# Fitting a nanobody to a putative monooxygenase

A proline flanked by two aspartates marks the binding site on this target, a putative monooxygenase from *Roseisalinus antarcticus*. Every structure and every change in binding described here is computed, not measured.

Target sequence: MEQPVEQRLVAKITAVPGKEAELGQMLTRLVTDTRSEEGCLRYDLYQDPDDAGTWIFVENWASYEIWQKHVNGPGFQAFKKAIVGIAATGPYKFDDFA

Starting nanobody: QVQLVESGGGLVQAGGSLRLSCAASGSVSGFIRMGWYRQAPGKQRELVATIYSGGLTDYADSVKGRFTISRDNAKNTVYLQMNSLKPEDTAVYYCRHAGIEDGKFRAYWGQGTQVTVSS

Here is the predicted structure of the unmutated complex.
Amino acid sequence: MEQPVEQRLVAKITAVPGKEAELGQMLTRLVTDTRSEEGCLRYDLYQDPDDAGTWIFVENWASYEIWQKHVNGPGFQAFKKAIVGIAATGPYKFDDFA
Amino acid sequence: QVQLVESGGGLVQAGGSLRLSCAASGSVSGFIRMGWYRQAPGKQRELVATIYSGGLTDYADSVKGRFTISRDNAKNTVYLQMNSLKPEDTAVYYCRHAGIEDGKFRAYWGQGTQVTVSS
Repeated sequence: MEQPVEQRLVAKITAVPGKEAELGQMLTRLVTDTRSEEGCLRYDLYQDPDDAGTWIFVENWASYEIWQKHVNGPGFQAFKKAIVGIAATGPYKFDDFA
Repeated sequence: QVQLVESGGGLVQAGGSLRLSCAASGSVSGFIRMGWYRQAPGKQRELVATIYSGGLTDYADSVKGRFTISRDNAKNTVYLQMNSLKPEDTAVYYCRHAGIEDGKFRAYWGQGTQVTVSS
């Protein structure tokens, strides 16, 4: 049987000017919720040292299919709706990040 | 810790080309992005070009179409190909590395390499 291929990726998200603190709080909650999902191996949030309004996620998922389940899941979809008007750009992510 | 060594600067006539290199060593496995900044005398340091670990690039408007950033992942080295150089490109060019090191997002500067474009 073929083994699942671990997905490793980086995502970037930038706040609307003046919304940095609000976005940061929402991202922290997203981290907590996402880390409890089955197949989430790593979900870490870092503030960009060069831009206080930008954050980087470093993520590892047990498989591509599990990552798709997360992206299409109700938690992440609710997050995407909630950041309208709060995030200026992103989340942008890199697939097949080796 | 990450160490950065820039090279490739020099004096060139307007319209000419230079290729800058920046080799990163040390704690480089957590690489997220590298880029080039420049600083002319009396001015603030400005972003010139960035490349992310997944290959995404971004450029300052003033250099789009003339400069190309690229990276050799095996050598942990980033390059800036600078074509159609103008006197306004005269500056010290600094390499910037940012990455995850021991659970922290850390960024480092190189020492800089002088680029001088004569008319």

Numbering is sequential along each chain. Initially, binder Arg33 forms salt bridges with target Asp48 and Asp50, and binder Arg96 also pairs with Asp50. The binder's CDR3 lies against target Tyr46 and Pro49, and its CDR2 against target Phe94.

Each step makes substitutions in the best nanobody so far, called the reference. Substituted residues always belong to the binder.

## Step 1

What happens with Tyr52 to Leu and Ser53 to Trp in CDR2, plus Lys104 to Arg in CDR3?

The modelled interface deteriorates sharply. Tyr52 rests against target Lys12 and Phe94, while the other two positions only graze the target. The variant cannot be placed reliably, and no single substitution can be blamed.

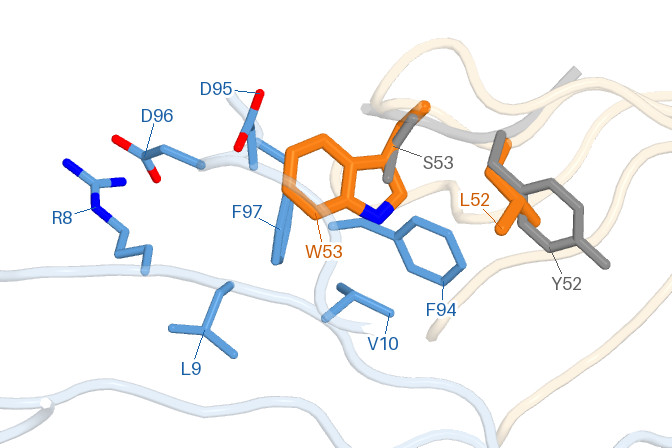
Ser53 to Trp and Tyr52 to Leu near target Val10 and Phe94, with old side chains gray, new ones orange and target residues blue. Only one of the repeated predictions is pictured each time, with dashes for its possible hydrogen bonds; some don't hold up in repeat predictions, and the text doesn't count them.

## Step 2

How does Ile32 to Phe in CDR1 fare?

Predicted affinity is much lower. Ile32 lightly touches target Val10, Ile56 and Val58, and with Phe the binding geometry becomes uncertain. The ring may be too bulky for this spot.

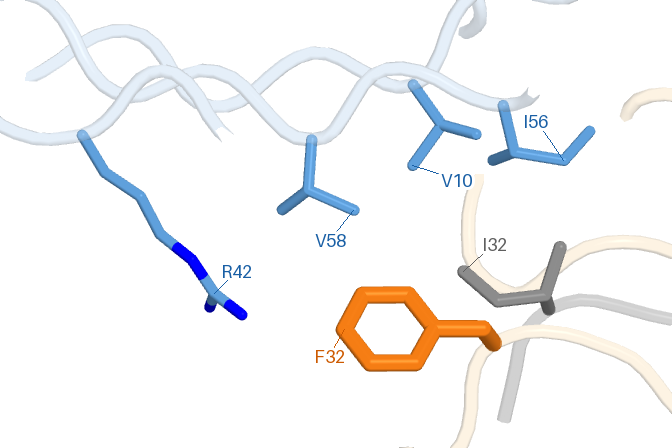
Ile32 to Phe beside target Val10, Ile56 and Val58.

## Step 3

What follows from Tyr52 to Phe and Gly54 to Met in CDR2, with Ala107 to Leu in CDR3?

The variant comes out far behind in the prediction. Position 52 keeps target Lys12 but loses Phe94. Met54 reaches target Asp95 and Phe97, and Leu107 meets target Asp50 as well as Pro49. Greasy side chains beside carboxylates may cost more than the added packing returns.

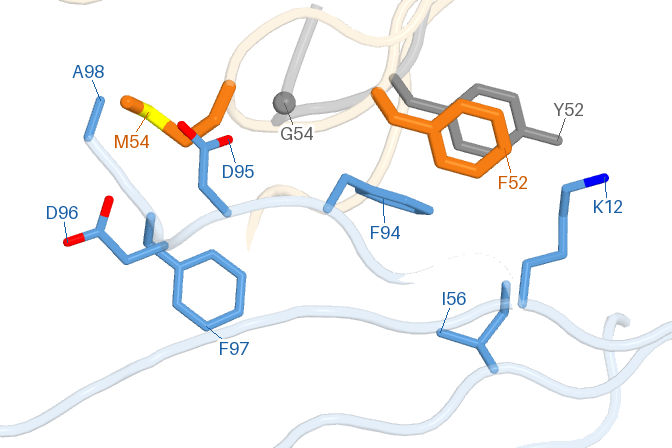
Gly54 to Met and Tyr52 to Phe near target Lys12, Phe94, Asp95 and Phe97.

## Step 4

What about Phe31 to Glu in CDR1 with Gly54 to Tyr?

The modelled interaction gets weaker. Position 31 has no consistent partner either way. Tyr54 leans on target Val10 and Phe94, but binder Tyr52 loses target Lys12, suggesting that the new ring shifts CDR2.

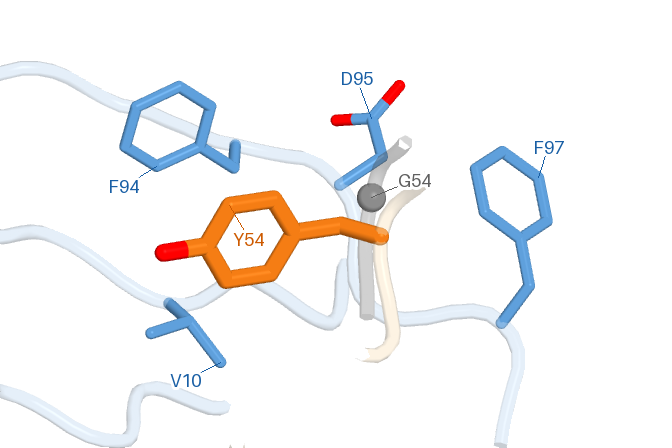
Gly54 to Tyr beside target Val10 and Phe94.

## Step 5

What do Tyr52 to Glu in CDR2 and Arg106 to Asn in CDR3 do?

The modelled interface improves, and this becomes the reference. Glu52 turns simple packing against target Lys12 into a salt bridge and still touches target Phe94, which binder Ile32 now also reaches. Position 106 has no stable contact before or after, so the charge pair is the likelier cause, though it is not isolated.

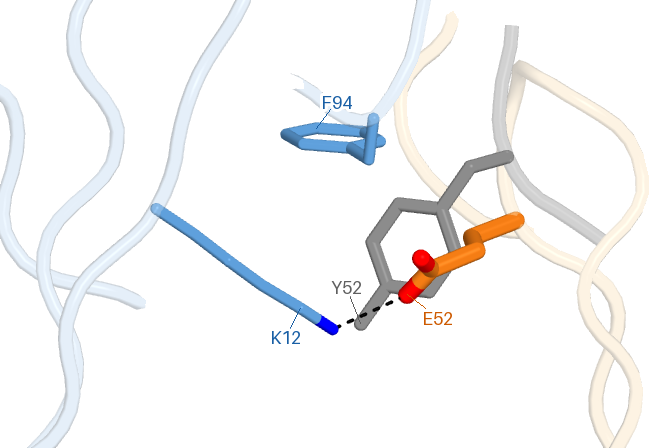
Tyr52 to Glu beside target Lys12 and Phe94.

## Step 6

What is the effect of Gly30 to Ile in CDR1?

Predicted affinity is higher, and Ile30 is carried forward. Glycine only brushes target Phe97, whereas isoleucine settles against both Val58 and Phe97, plausibly covering an unused hydrophobic patch. Binder Ser53 also gains contact with target Phe94.

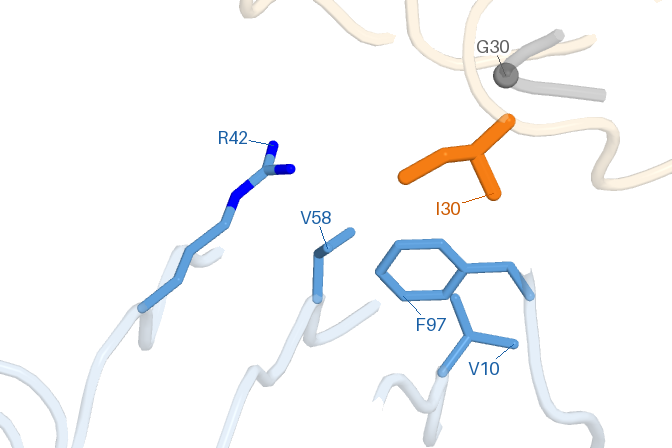
Gly30 to Ile beside target Val58 and Phe97.

## Step 7

How does Lys104 to Leu compare with the reference?

It comes out far behind in the prediction. Both side chains merely graze target Tyr46, so the local contacts do not explain this. Elsewhere, binder Ser53 leaves target Phe94, binder Ala107 leaves target Pro49, and binder Gly54 loses its backbone hydrogen bond to target Asp95.

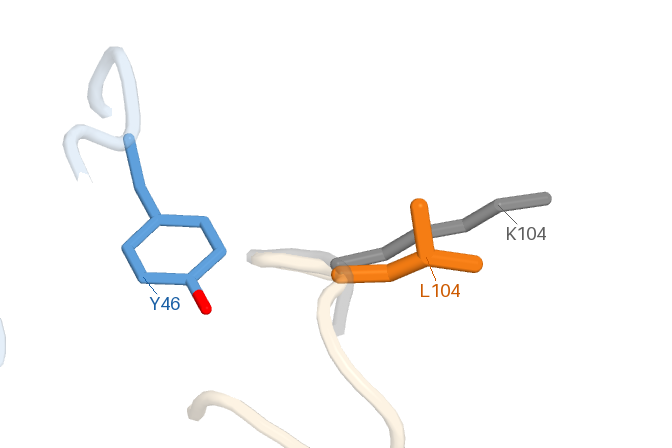
Lys104 to Leu near target Tyr46.

## Step 8

What does Phe105 to Leu in CDR3 do?

The modelled interaction gets weaker. The ring spans target Tyr46 through Pro49 and reaches Ile56, while the smaller leucine retains only Tyr46 and Pro49. Binder Glu52 also slips off target Phe94. Reduced coverage probably accounts for the result.

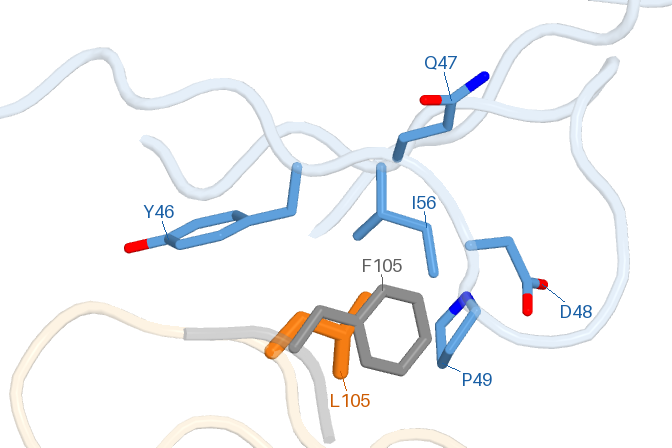
Phe105 to Leu beside target Tyr46, Pro49 and Ile56.

## Step 9

And Phe105 to Tyr?

Predicted affinity is lower. Tyrosine keeps the ring's contacts and adds a hydrogen bond to target Asp48, so contacts alone would suggest a gain. Perhaps that bond does not repay stripping water from the hydroxyl.

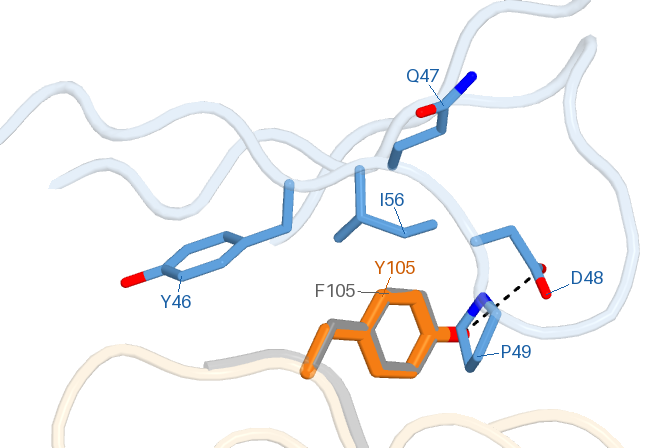
Phe105 to Tyr beside target Tyr46, Asp48 and Pro49.

## Step 10

What results from Gly103 to Ser, Phe105 to Pro and Ala107 to Gly, all in CDR3?

The modelled interface deteriorates severely, with no dependable placement of the binder. The substitutions remove the ring lying along target Tyr46 through Pro49 and the methyl touching Pro49. They may also reshape the loop's backbone.

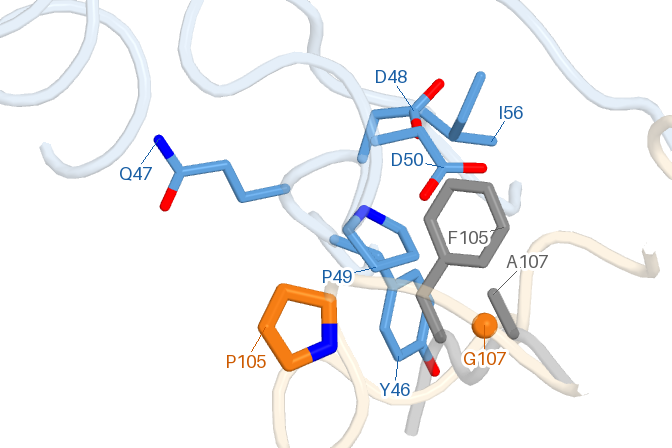
Phe105 to Pro and Ala107 to Gly, laid onto the earlier design's pose, near target Tyr46 and Pro49.

## Step 11

How do Ile32 to Leu and Arg33 to Asn in CDR1 fare alongside Ser53 to Thr?

Predicted affinity is much lower. Position 32 trades target Ile56 and Phe94 for Val10. Neutral Asn33 forfeits the salt bridges to target Asp48 and Asp50, and CDR2 loses its hydrogen bonds to target Asp95. Binder Arg96 picks up target Asp48 and binder Trp109 engages target Asp50, apparently without compensating.

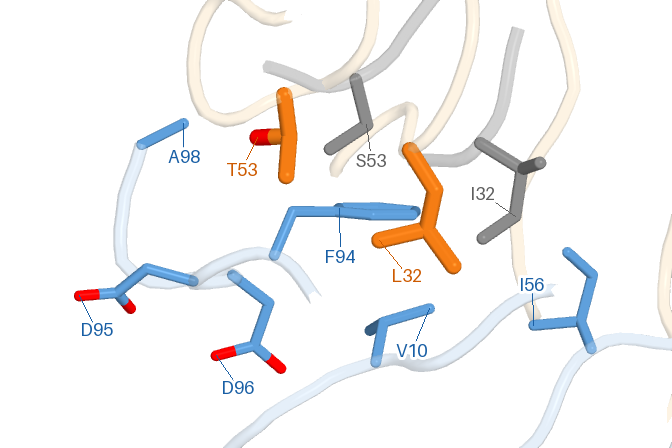
Ser53 to Thr and Ile32 to Leu near target Val10, Ile56, Phe94 and Asp95.

## Step 12

What happens with Glu52 to Phe?

The modelled interaction gets much weaker. Phenylalanine touches target Lys12 and Phe94 but cannot form the salt bridge, and binder Ser53 loses target Phe94. This lone substitution supports the inference that charge matters at position 52.

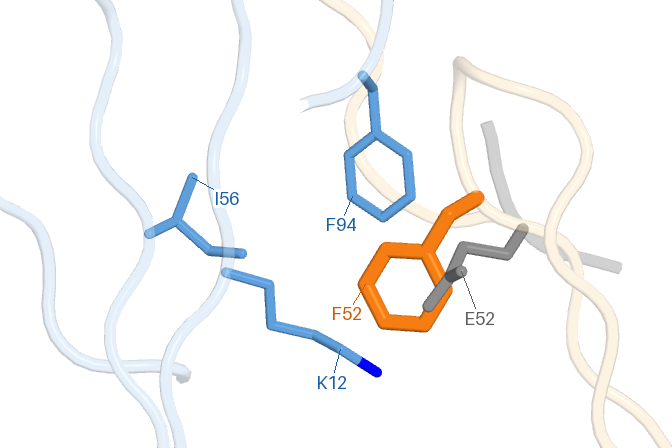
Glu52 to Phe beside target Lys12 and Phe94.

## Step 13

What comes of Leu56 to Arg in CDR2 with Phe105 to Leu?

The pair comes out behind in the prediction. Leu56 has no regular partner in the reference, while Arg56 brings a possibly repulsive positive charge near target Lys12. Leu105 keeps target Tyr46, Pro49 and Ile56 but gives up Gln47 and Asp48.

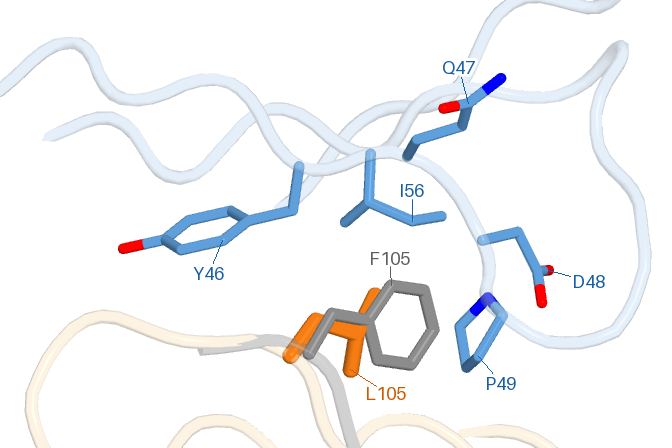
Phe105 to Leu with target Tyr46 through Pro49 and Ile56.

## Step 14

What comes of Leu56 to Arg and Phe105 to Leu with Ala98 to Leu in CDR3?

This variant comes out ahead in the prediction, and all three substitutions enter the reference. Unlike alanine, Leu98 reaches target Pro49, which binder Ala107 releases. Leu105 holds target Tyr46 and Pro49, Arg56 just brushes target Tyr92, and the backbone of binder Gly103 gains a hydrogen bond to target Tyr46.

Only Leu98 separates this variant from step 13, so it earns the credit in this combination. The two leucines may fit around the proline better than one ring does.

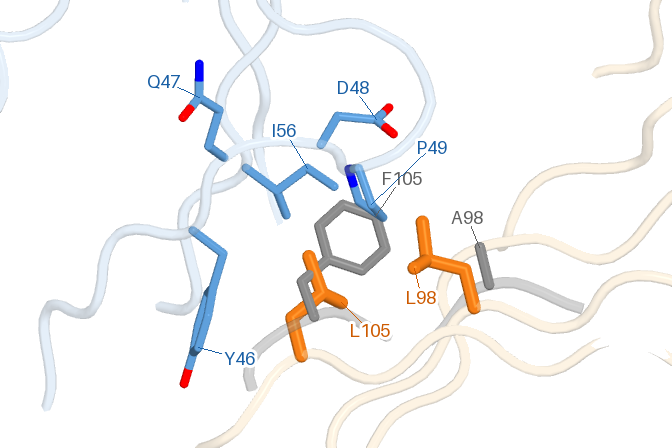
Phe105 to Leu and Ala98 to Leu beside target Tyr46 and Pro49.

## Step 15

What is the effect of Gly54 to Ser?

The modelled interface deteriorates. Serine touches target Phe94, but the backbone hydrogen bond to target Asp95 disappears, as does binder Ser53's contact with Phe94. Glycine may permit a loop shape that side chains disturb, consistent with the Met and Tyr variants.

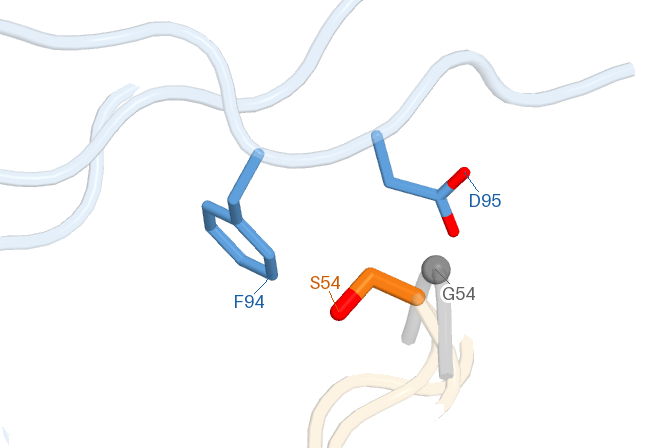
Gly54 to Ser beside target Phe94 and Asp95.

## Step 16

How does Leu105 to Tyr fare?

Predicted affinity is far lower. Tyrosine adds target Gln47, Asp48 and Ile56, hydrogen bonding to Asp48. However, binder Gly103 loses its bond to target Tyr46, and binder Leu98 now meets charged target Asp50. The larger side chain may push CDR3 out of position.

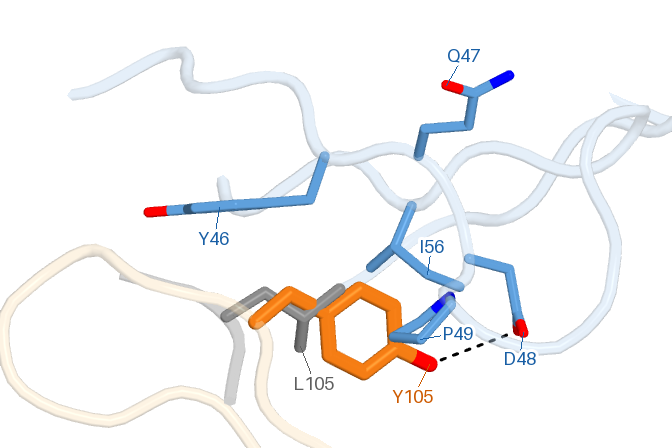
Leu105 to Tyr beside target Tyr46, Asp48 and Pro49.

## Step 17

What follows from Ile32 to Thr, Arg33 to Leu and Ser53 to Asp?

The modelled interaction gets much weaker. Position 32 exchanges target Ile56 and Phe94 for Val10, and Leu33 cannot form arginine's salt bridges. CDR2 loses its hydrogen bonds to target Asp95, which Asp53 may repel. New contacts elsewhere, including binder Arg96 with target Asp48, do not appear to make up the loss.

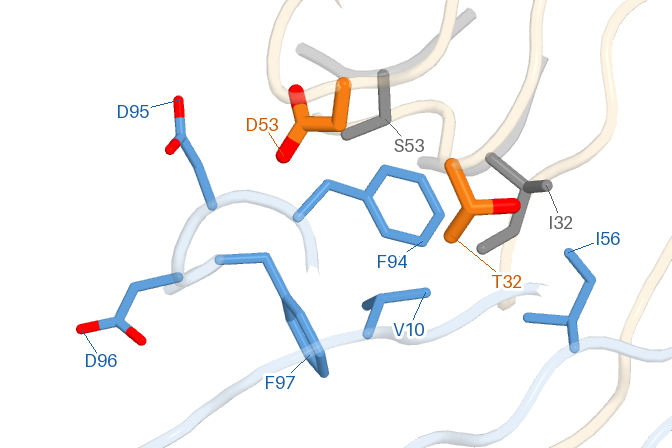
Ser53 to Asp and Ile32 to Thr near target Val10, Ile56, Phe94 and Asp95.

## What this target wants

The best design comes from step 14 and finishes far ahead of the start in the prediction, with a confidently modelled interface. It carries Gly30 to Ile, Tyr52 to Glu, Leu56 to Arg, Ala98 to Leu, Phe105 to Leu and Arg106 to Asn.

Final nanobody: QVQLVESGGGLVQAGGSLRLSCAASGSVSIFIRMGWYRQAPGKQRELVATIESGGRTDYADSVKGRFTISRDNAKNTVYLQMNSLKPEDTAVYYCRHLGIEDGKLNAYWGQGTQVTVSS

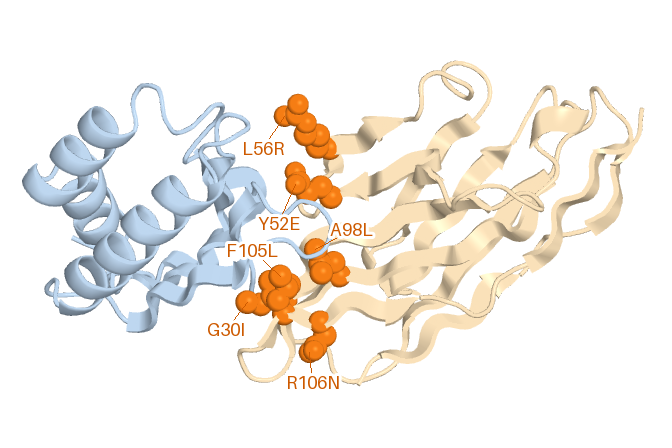
The final complex, with the target pale blue, the binder pale orange and side chains that differ from the start as orange spheres.

The predictions favor complementary charges: binder Glu52 opposite target Lys12, and binder Arg33 and Arg96 at the target loop bearing Asp48 and Asp50. They also favor branched hydrophobic side chains, with binder Ile30 on target Val58 and Phe97, binder Ile32 on target Ile56 and Phe94, and binder Leu98 and Leu105 together at target Pro49. Small binder residues supply hydrogen bonds, Ser53 and Gly54 to target Asp95 and Gly103 to target Tyr46.

In the binder, the predictions disfavor Phe at 32 or 52, side chains at 54, Leu at 104, Tyr at 105, and Leu105 without Leu98. Variants lacking Arg33 also fall far behind, though that loss is never tested alone. Extra contacts often fail to raise predicted affinity when they come at the expense of existing salt bridges or backbone hydrogen bonds.